The surface the binder covers is built from helices and the loops between them. It is rich in acidic residues, with a histidine and arginine stretch at one edge and a small patch of hydrophobic and neutral side chains at the other. It belongs to a DUF5615 domain-containing protein from the Terrabacteria group, and the binder is a nanobody. Every structure here is modelled, and every verdict on binding is read from those models and their interface scoring; nothing has been measured.

Target sequence: MRLLLDEHFSTAIAEQLRKRGHDVIAAAALAELRHRDDAEVLVWATAQRRVVVTEDAADYLVLHEQYLSRGLRHRGIVLTSARRFPRSRAGIGRLVRALDGLLKSRPADDSLVADVLWL
Starting nanobody: EVQLVESGGGLVQAGGSLRLSCAASGRTVSILQYGWFRQAPGKERTFVARIKVRSGRTYYADSVKGRFTISRDNAKNTVYLQMNSLKPEDTAIYYCAAKSLRSIGSDYDYWGQGTQVTVSS

The two are predicted to dock like this:
């Protein structure tokens, strides 16, 4: 799988996952995604064959339901929470390890097509 | 349905401040986010700022980042735009908008009438 981290994730998280051999980019590092709303980010990620990782569960679940109702397919949505992965050094480390585990267990690019996963 | 009413616009000198308010009323559908947009004479409407209702996360256009602050009062169903260090290029009609569960794509469902902001040099 190839990931796109929502713009509120640190670019350092993407860098650490790339050092572990994964194809991960952060929306915060991309000028074309700056200030885009969630619908635009999901369209972009789908065109780039990337799974979106986000803390914005309510917003992305609405988009997921809209995709299903319209017969559209995204490449996947991974939901996280600040409660489980706080923005501390330890919480960032836990997030990196959890995403590394997910990526290793699901190597195929289509593993989460049209699906939503809670990390 | 939702009704949005902006207030707080006016004339201000460059370097000054204004606070815009957007009161939301008449609701039977959940709102996911609010936004502020602006339209200068002869220009298209452009994004200024938005706030997600549940997370409280805020987003800003590059032209206003560090000068403008969007916020929300949960108890009053009111969204604010604090505008500091105003420049003549900030002159526009400012619109409040809301995106509901029923919104498709990036479209906002509900729009206010707008409030004029004029920044003089």
């Amino acid at each position: 799988m190839r990931l796109l981290l929502d713009e509120h994730f640190s670019t350092a998280i993407a860098e650490q996952l790339r050092k572990r051999g994964h194809d991960v980019i952060a929306a915060a590092a991309l000028a074309e995604l700056r200030h885009r709303d969630d619908a635009e980010v999901l369209v972009w990620a789908t065109a780039q064959r990337r799974v979106v990782v986000t803390e914005d569960a309510a917003d992305y679940l609405v988009l997921h339901e809209q995709y299903l109702s319209r017969g559209l397919r995204h490449r996947g949505i991974v939901l996280t929470s600040a409660r489980r992965f706080p923005r501390s050094r330890a919480g960032i480390g836990r997030l990196v390890r959890a995403l590394d585990g997910l990526l290793k267990s699901r190597p195929a690019d289509d593993s989460l097509v049209a699906d939503v996963l809670w990390l | 349905e939702v009704q949005l009413v902006e207030s707080g616009g006016g004339l201000v000198q460059a370097g000054g401040s204004l606070r815009l308010s957007c009161a939301a009323s008449g609701r039977t559908v959940s709102i996911l986010q609010y936004g502020w947009f602006r339209q200068a004479p002869g220009k298209e409407r452009t994004f200024v700022a938005r706030i997600k209702v549940r997370s409280g996360r805020t987003y800003y256009a590059d032209s206003v980042k560090g000068r403008f602050t969007i916020s929300r009062d949960n108890a009053k169903n009111t969204v604010y735009l604090q505008m500091n260090s105003l420049k003549p290029e900030d002159t526009a009609i400012y619109y409040c908008a809301a995106k509901s569960l029923r919104s498709i794509g990036s479209d906002y469902d509900y729009w206010g009438q707008g409030t004029q902001v004029t920044v003089s040099s």

Numbering runs sequentially along each chain as shown.

In the starting model, the binder's CDR2 carries much of the charge. Lys52 bridges target Asp38 and Asp56, Arg57 bridges target Glu55 and Asp56, and the Arg50 side chain hydrogen-bonds to the backbone of target His35 and Arg36. In CDR3, Lys99 bridges target Asp37 and Ser106 rests on target Glu40. Leu32 in CDR1 lies against target Val62. This design is the first parent.

### Candidate 1: CDR3 positions 101, 102, 103

The substitutions are Leu101→Ile, Arg102→Ala and Ser103→Asn. In the parent, Leu101 grazes target Val62 and Gln66, Arg102 has no lasting target contact, and the Ser103 backbone hydrogen-bonds to target Gln66.

With Leu101→Ile, Arg102→Ala and Ser103→Asn introduced, the predicted affinity of the binder for the target falls. The parent stays. The model gives no placement it trusts for the new side chains, so the contacts do not explain the drop.

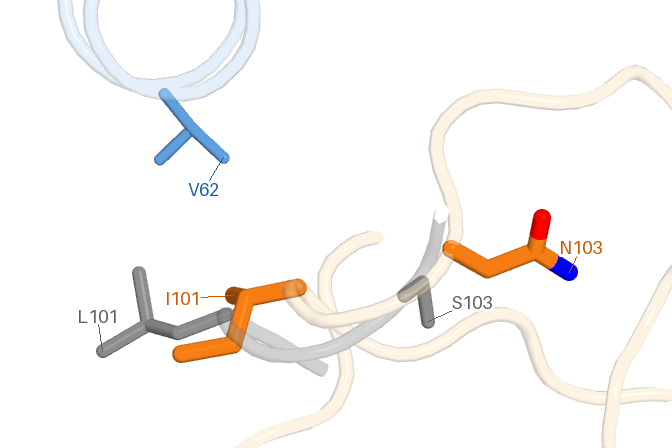
Close-up of Leu101→Ile and Ser103→Asn near target Val62, with the old side chains in gray, the new ones in orange and the target residue in blue. Throughout, dashed lines are the polar contacts of just the one model drawn; only those that persist from model to model count as bonds in the text.

### Candidate 2: positions 29, 33, 106

The substitutions are Val29→Phe and Gln33→Asn in CDR1 and Ser106→Pro in CDR3. Val29 touches nothing steadily, Gln33 grazes target Asp37, and Ser106 sits on target Glu40.

From what the model says, Val29→Phe, Gln33→Asn and Ser106→Pro together likely enhance binding. This candidate becomes the parent. Pro106 keeps the contact with Glu40, while Phe29 and Asn33 have no steady partner. Elsewhere, binder Lys52 gains a salt bridge with target Asp59 and Arg102 settles on target Gln66, but the Ser103 backbone hydrogen bond is lost. The added salt bridge may help; which substitution matters is unresolved.

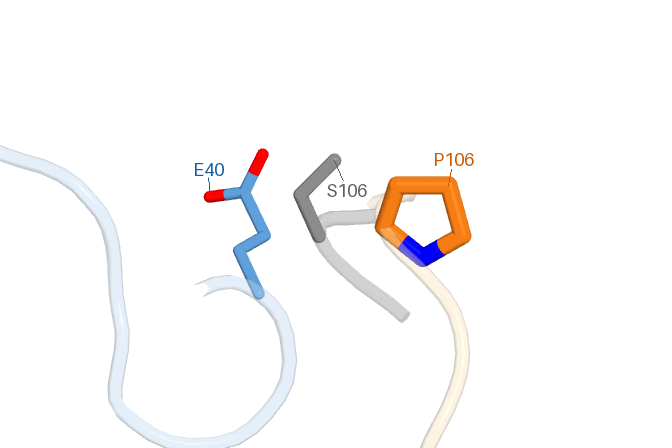
Close-up of Ser106→Pro beside target Glu40, with the old binder laid onto the new pose.

### Candidate 3: CDR2 positions 52, 55

The substitutions are Lys52→Leu and Ser55→Asn. Lys52 now bridges target Asp38, Asp56 and Asp59; Ser55 only grazes Asp56 and Asp59.

Flag on Lys52→Leu with Ser55→Asn: possible affinity loss, and a large one by prediction. The parent stays. Neither new residue is placed with confidence. Leucine has no charge to offer three aspartates, which probably contributes.

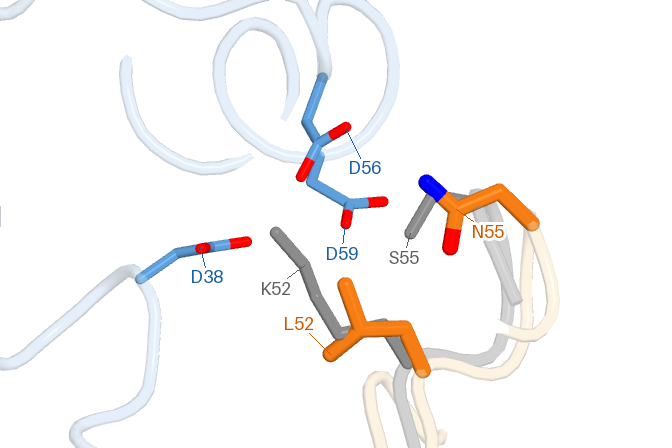
Close-up of Lys52→Leu and Ser55→Asn near target Asp38, Asp56 and Asp59, with the variant laid onto the earlier design's pose.

### Candidate 4: CDR2 positions 52, 57

The substitutions are Lys52→Ser and Arg57→Tyr. Lys52 holds the same three aspartates. Arg57 rests on target His8 and bridges Glu55 and Asp56, though it also sits close to target Arg87, a like charge.

With Lys52→Ser and Arg57→Tyr introduced, the predicted affinity of the binder for the target falls far. The parent stays. No reliable pose emerges. Two positive charges leave an acidic area at once, a likely reason, but the pair cannot be separated.

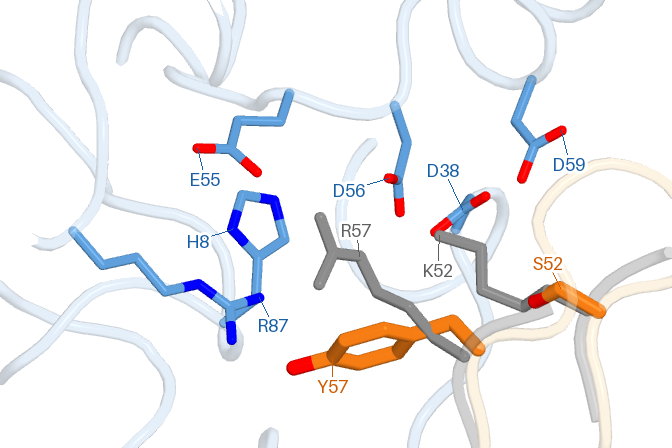
Close-up of Arg57→Tyr and Lys52→Ser near target His8, Asp38, Glu55, Asp56, Asp59 and Arg87, with the variant laid onto the earlier design's pose.

### Candidate 5: CDR3 positions 99, 103

The substitutions are Lys99→Ser and Ser103→Phe. Lys99 lies against target Asp37 and bridges it; Ser103 makes only passing contact with target Ala39 and Leu63.

From what the model says, Lys99→Ser and Ser103→Phe together likely diminish binding, by a wide margin. The parent stays. The new contacts cannot be read with confidence. Serine cannot replace the lysine's charge opposite Asp37, which may be part of the cost.

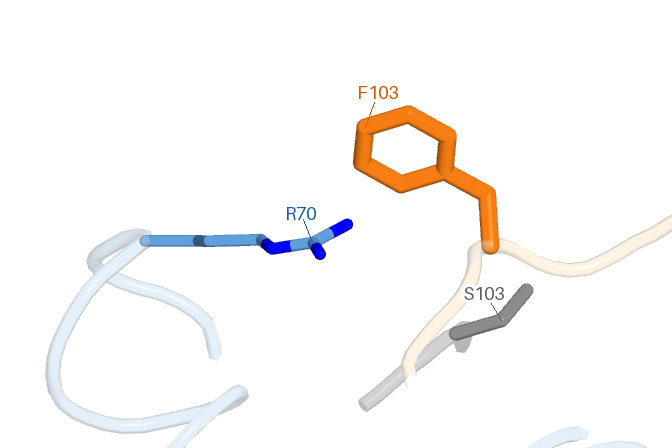
Close-up of Ser103→Phe near target Arg70, with the variant laid onto the earlier design's pose.

### Candidate 6: positions 59, 104, 106

The substitutions are Tyr59→Asn in CDR2, with Ile104→Val and Pro106→Thr in CDR3. Tyr59 rests on target Glu7, Ile104 on target Tyr67 and Arg70, and Pro106 on target Glu40.

Flag on Tyr59→Asn, Ile104→Val and Pro106→Thr: possible affinity loss, again a large one by prediction. The parent stays. The pose is too uncertain to show what replaces the old contacts. Asparagine lacks tyrosine's broad ring and valine is smaller than isoleucine, so lost contact area is a plausible cause.

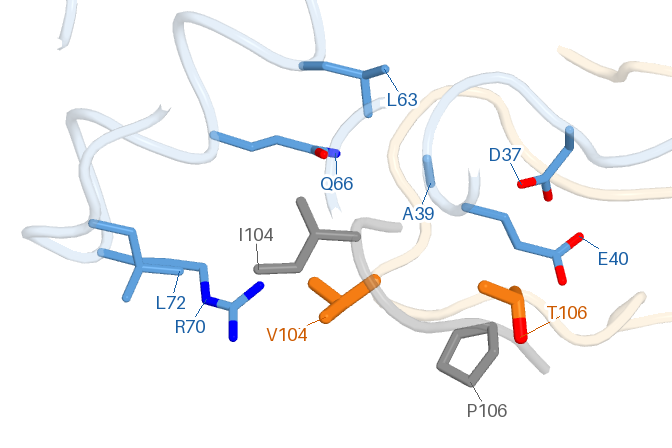
Close-up of Ile104→Val and Pro106→Thr near target Asp37, Ala39, Glu40, Leu63, Gln66, Arg70 and Leu72.

### Candidate 7: positions 32, 104

The substitutions are Leu32→Phe in CDR1 and Ile104→Leu in CDR3. Leu32 has no steady contact in this parent; Ile104 lies on target Tyr67 and Arg70.

With Leu32→Phe and Ile104→Leu introduced, the predicted affinity of the binder for the target rises. This candidate becomes the parent. Leu104 keeps both contacts and adds target Gln66, while Phe32 still touches nothing steadily. Binder Asn33 now hydrogen-bonds to target Asp59, although Lys52 loses its bridge there and Arg54 leaves target Ala58. The wider hydrophobic contact at 104 may help, but the substitutions arrive together.

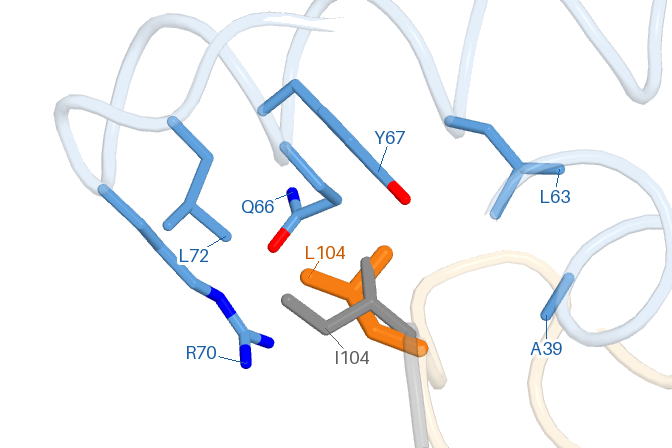
Close-up of Ile104→Leu near target Ala39, Leu63, Gln66, Tyr67, Arg70 and Leu72.

### Candidate 8: positions 33, 104

The substitutions are Asn33→Gly in CDR1 and Leu104→Lys in CDR3. Asn33 hydrogen-bonds to target Asp59; Leu104 covers target Gln66, Tyr67 and Arg70.

From what the model says, Asn33→Gly and Leu104→Lys together likely diminish binding, and strongly. The parent stays. Neither residue gets a dependable placement. Lys104 would bring a positive charge toward target Arg70, a probable source of repulsion.

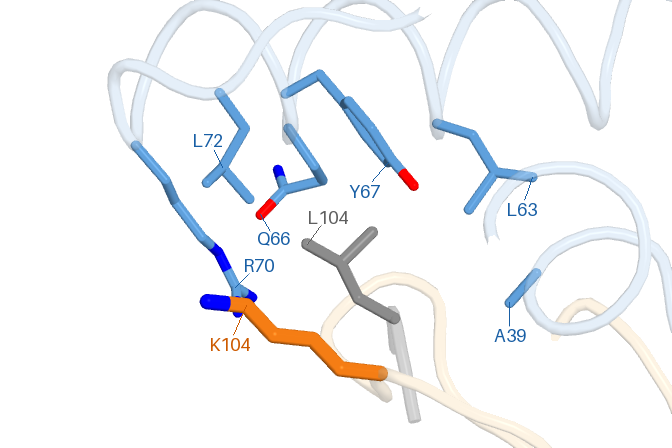
Close-up of Leu104→Lys near target Ala39, Leu63, Gln66, Tyr67, Arg70 and Leu72, with the variant laid onto the earlier design's pose.

### Candidate 9: positions 55, 57, 101

The substitutions are Ser55→Pro and Arg57→Ile in CDR2 and Leu101→Val in CDR3. Ser55 grazes target Asp56, Arg57 bridges Glu55 and Asp56 while resting on His8, and Leu101 sits against Val62.

Flag on Ser55→Pro, Arg57→Ile and Leu101→Val: possible affinity loss, large by prediction. The parent stays, and the new contacts remain unclear. Isoleucine cannot pair with the acidic residues that Arg57 bridges, a likely part of the penalty.

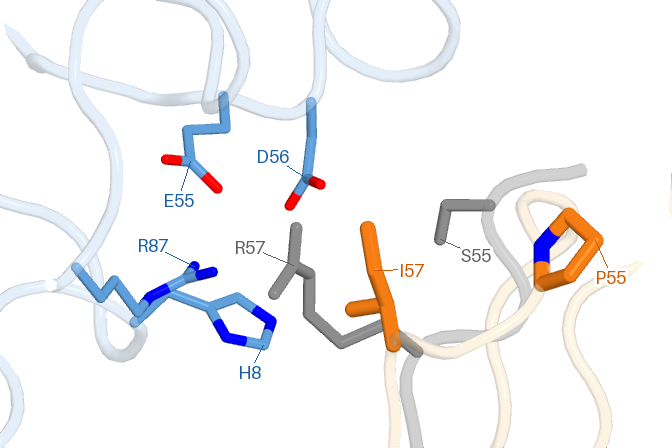
Close-up of Arg57→Ile and Ser55→Pro near target His8, Glu55, Asp56 and Arg87.

### Candidate 10: positions 31, 102

The substitutions are Ile31→Asp in CDR1 and Arg102→Ala in CDR3. Ile31 has no steady contact; Arg102 lies on target Val62 and Gln66.

With Ile31→Asp and Arg102→Ala introduced, the predicted affinity of the binder for the target rises. This candidate becomes the parent. Ala102 keeps Gln66 but gives up Val62, and Asp31 touches nothing steadily. The contacts do not explain the gain.

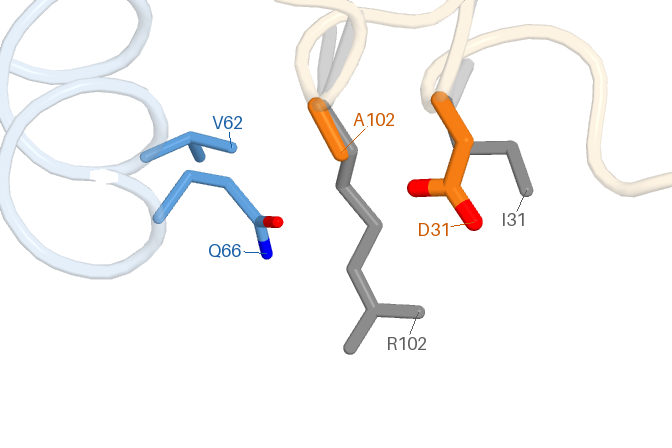
Close-up of Arg102→Ala and Ile31→Asp near target Val62 and Gln66.

### Candidate 11: CDR3 positions 101, 106

The substitutions are Leu101→Tyr and Pro106→Leu. Leu101 rests on target Val62 and Pro106 on target Glu40.

From what the model says, Leu101→Tyr and Pro106→Leu together likely diminish binding, by a wide margin. The parent stays. With no trustworthy pose, the contacts offer no explanation.

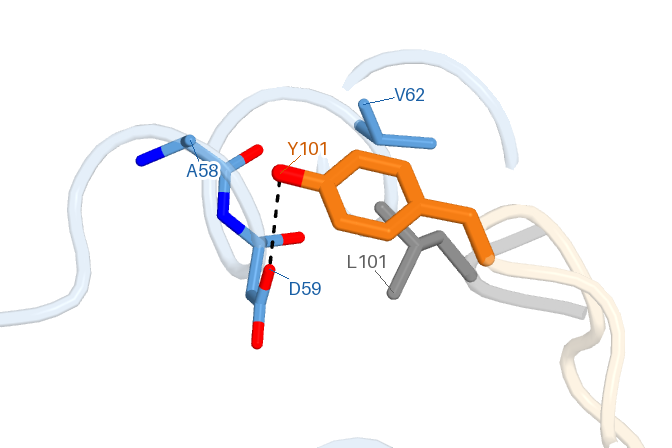
Close-up of Leu101→Tyr near target Ala58, Asp59 and Val62.

### Candidate 12: CDR3 positions 102, 103, 104

The substitutions are Ala102→Leu, Ser103→Lys and Leu104→Phe. Ala102 sits on target Gln66, Ser103 grazes Ala39 and Leu63, and Leu104 covers Gln66, Tyr67 and Arg70.

Flag on Ala102→Leu, Ser103→Lys and Leu104→Phe: possible affinity loss, large by prediction. The parent stays. None of the three is placed reliably. Phe104 is bulkier than leucine and may fit poorly, though its neighbors change too.

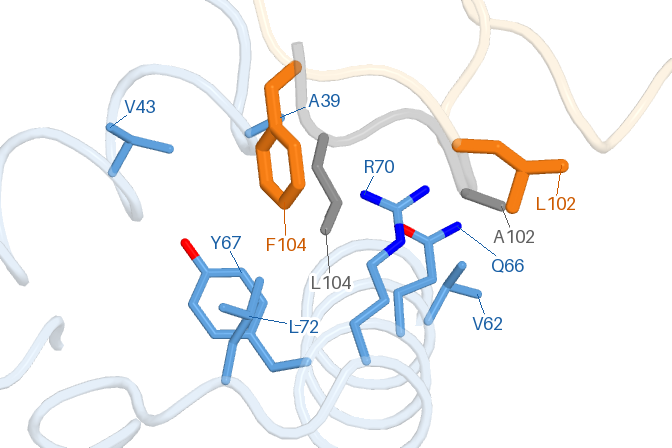
Close-up of Leu104→Phe and Ala102→Leu near target Ala39, Val43, Val62, Gln66, Tyr67, Arg70 and Leu72.

### Candidate 13: positions 50, 99

The substitutions are Arg50→Tyr in CDR2 and Lys99→Tyr in CDR3. The Arg50 side chain hydrogen-bonds to the backbone of target His35 and Arg36 and lies against Asp37; Lys99 bridges that same Asp37.

With Arg50→Tyr and Lys99→Tyr introduced, the predicted affinity of the binder for the target falls far. The parent stays, and no new contact can be trusted. Both positive charges beside Asp37 disappear, which probably hurts.

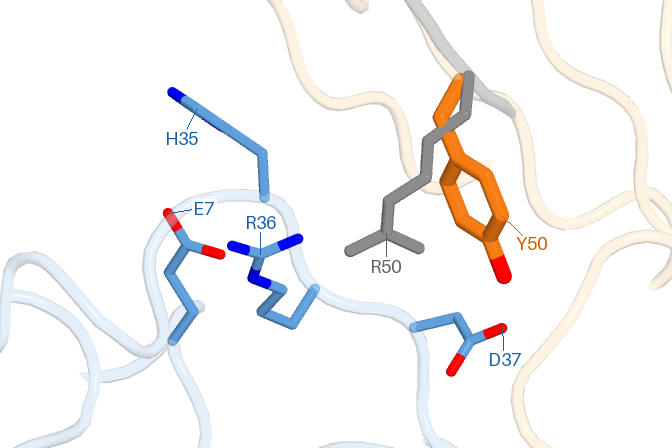
Close-up of Arg50→Tyr near target Glu7, His35, Arg36 and Asp37, with the variant laid onto the earlier design's pose.

### Candidate 14: CDR2 positions 50, 54

The substitutions are Arg50→His and Arg54→Ser. Arg50 makes the contacts just described; Arg54 lies on target Ala58.

From what the model says, Arg50→His and Arg54→Ser together likely diminish binding, and strongly. The parent stays. His50 finds no steady partner, and Ser54 only grazes Ala58 and Asp59. Binder Tyr59 gains a hydrogen bond to target Glu7, but the Tyr60 backbone loses its own to His35. Histidine is shorter than arginine, which may explain the lost contacts at 50.

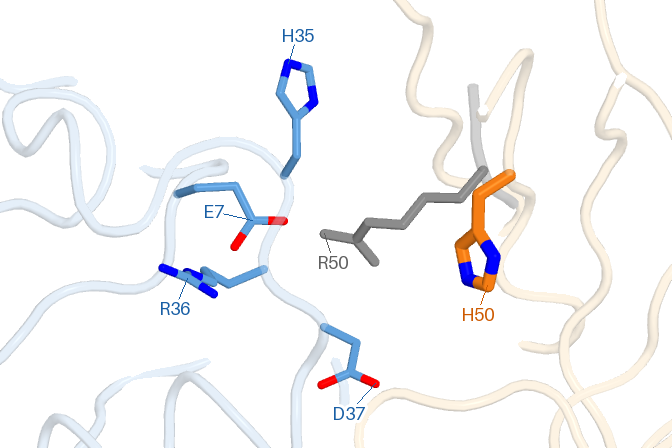
Close-up of Arg50→His near target Glu7, His35, Arg36 and Asp37.

### Candidate 15: CDR3 positions 101, 106

The substitutions are Leu101→Ile and Pro106→Gly. Leu101 rests on target Val62, Pro106 on target Glu40.

Flag on Leu101→Ile with Pro106→Gly: possible affinity loss by prediction. The parent stays. Ile101 keeps Val62 and adds Asp59, while Gly106 merely grazes Asp37 and Glu40. Glycine has no side chain to cover Glu40, so the weakened contact there may matter.

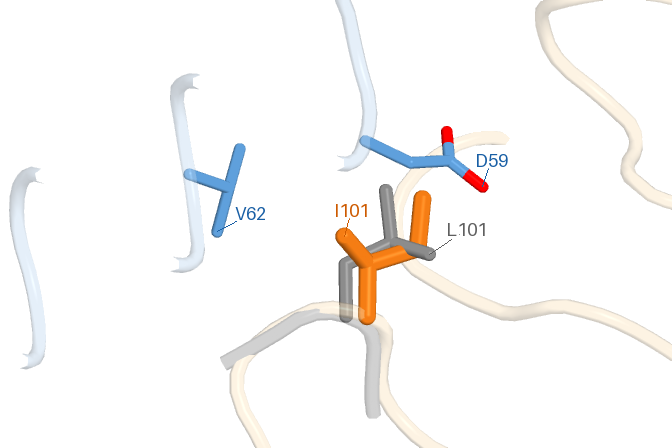
Close-up of Leu101→Ile near target Asp59 and Val62.

### Candidate 16: positions 50, 55, 102

The substitutions are Arg50→His and Ser55→Ala in CDR2 and Ala102→Gly in CDR3. Arg50 holds the His35, Arg36 and Asp37 site, Ser55 grazes Asp56, and Ala102 sits on Gln66.

With Arg50→His, Ser55→Ala and Ala102→Gly introduced, the predicted affinity of the binder for the target falls. The parent stays. The whole pose shifts. Ala55 rests on Asp56 and its backbone hydrogen-bonds to Asp59, but His50 again has no steady contact and Gly102 only grazes its surroundings. Asn33 loses Asp59, and Phe47 and the Tyr60 backbone both lose His35. The Arg50 contacts are probably part of what is missed.

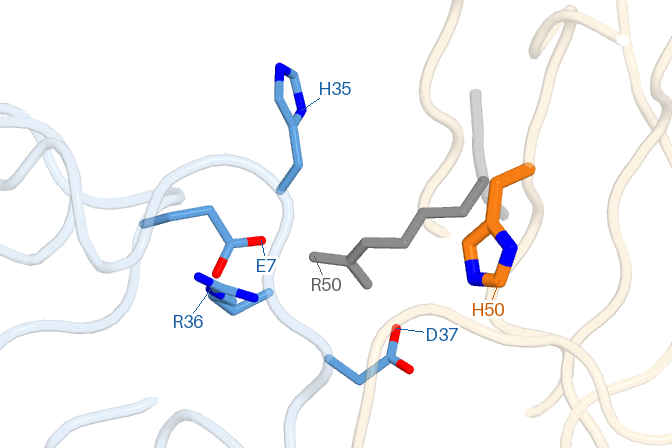
Close-up of Arg50→His near target Glu7, His35, Arg36 and Asp37.

### The design that stands

The best design is candidate 10, carrying Val29→Phe, Ile31→Asp, Leu32→Phe, Gln33→Asn, Arg102→Ala, Ile104→Leu and Ser106→Pro. It is predicted to bind far better than the start, with moderate confidence in its interface.

Final nanobody: EVQLVESGGGLVQAGGSLRLSCAASGRTFSDFNYGWFRQAPGKERTFVARIKVRSGRTYYADSVKGRFTISRDNAKNTVYLQMNSLKPEDTAIYYCAAKSLASLGPDYDYWGQGTQVTVSS

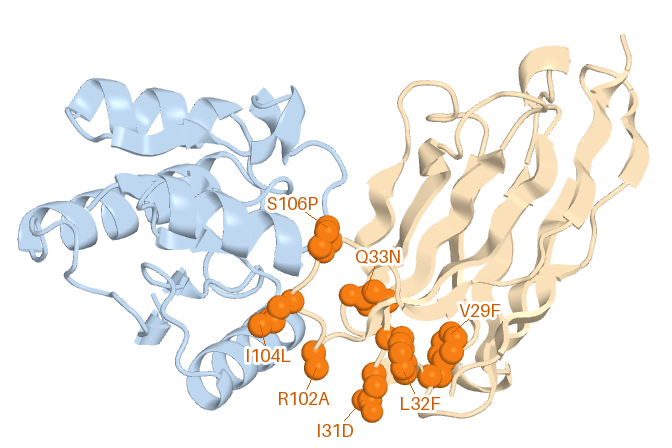
The whole final complex, with the target in pale blue, the binder in pale orange and the side chains that differ from the start as orange spheres.

### What this target wants from a binder

The predictions favor positive side chains facing the acidic surface: Arg50 at His35, Arg36 and Asp37, Lys52 at Asp38 and Asp56, Arg57 at Glu55 and Asp56, and Lys99 at Asp37. Every neutral replacement tried at 52, 57 and 99 ranks lower, as do tyrosine and histidine at 50. Each came with other changes, so the cost of any one is unknown.

At 104, near Gln66, Tyr67 and Arg70, they favor a mid-sized hydrophobic residue, leucine above all; valine, lysine and phenylalanine all appear in losing combinations. Leucine at 101 and proline at 106 also outlast their alternatives, though the contacts only partly say why. Tyr59 against Glu7 and Asn33 with Asp59 look worth keeping, on thinner evidence. Alanine serves at 102, where glycine and leucine appear only in losing sets.

What to avoid is removing positive charge from the acidic face, or placing it at 104 beside Arg70. The changes at 29, 31 and 32 accompany gains without steady contacts, so their value stays open until each is tested alone.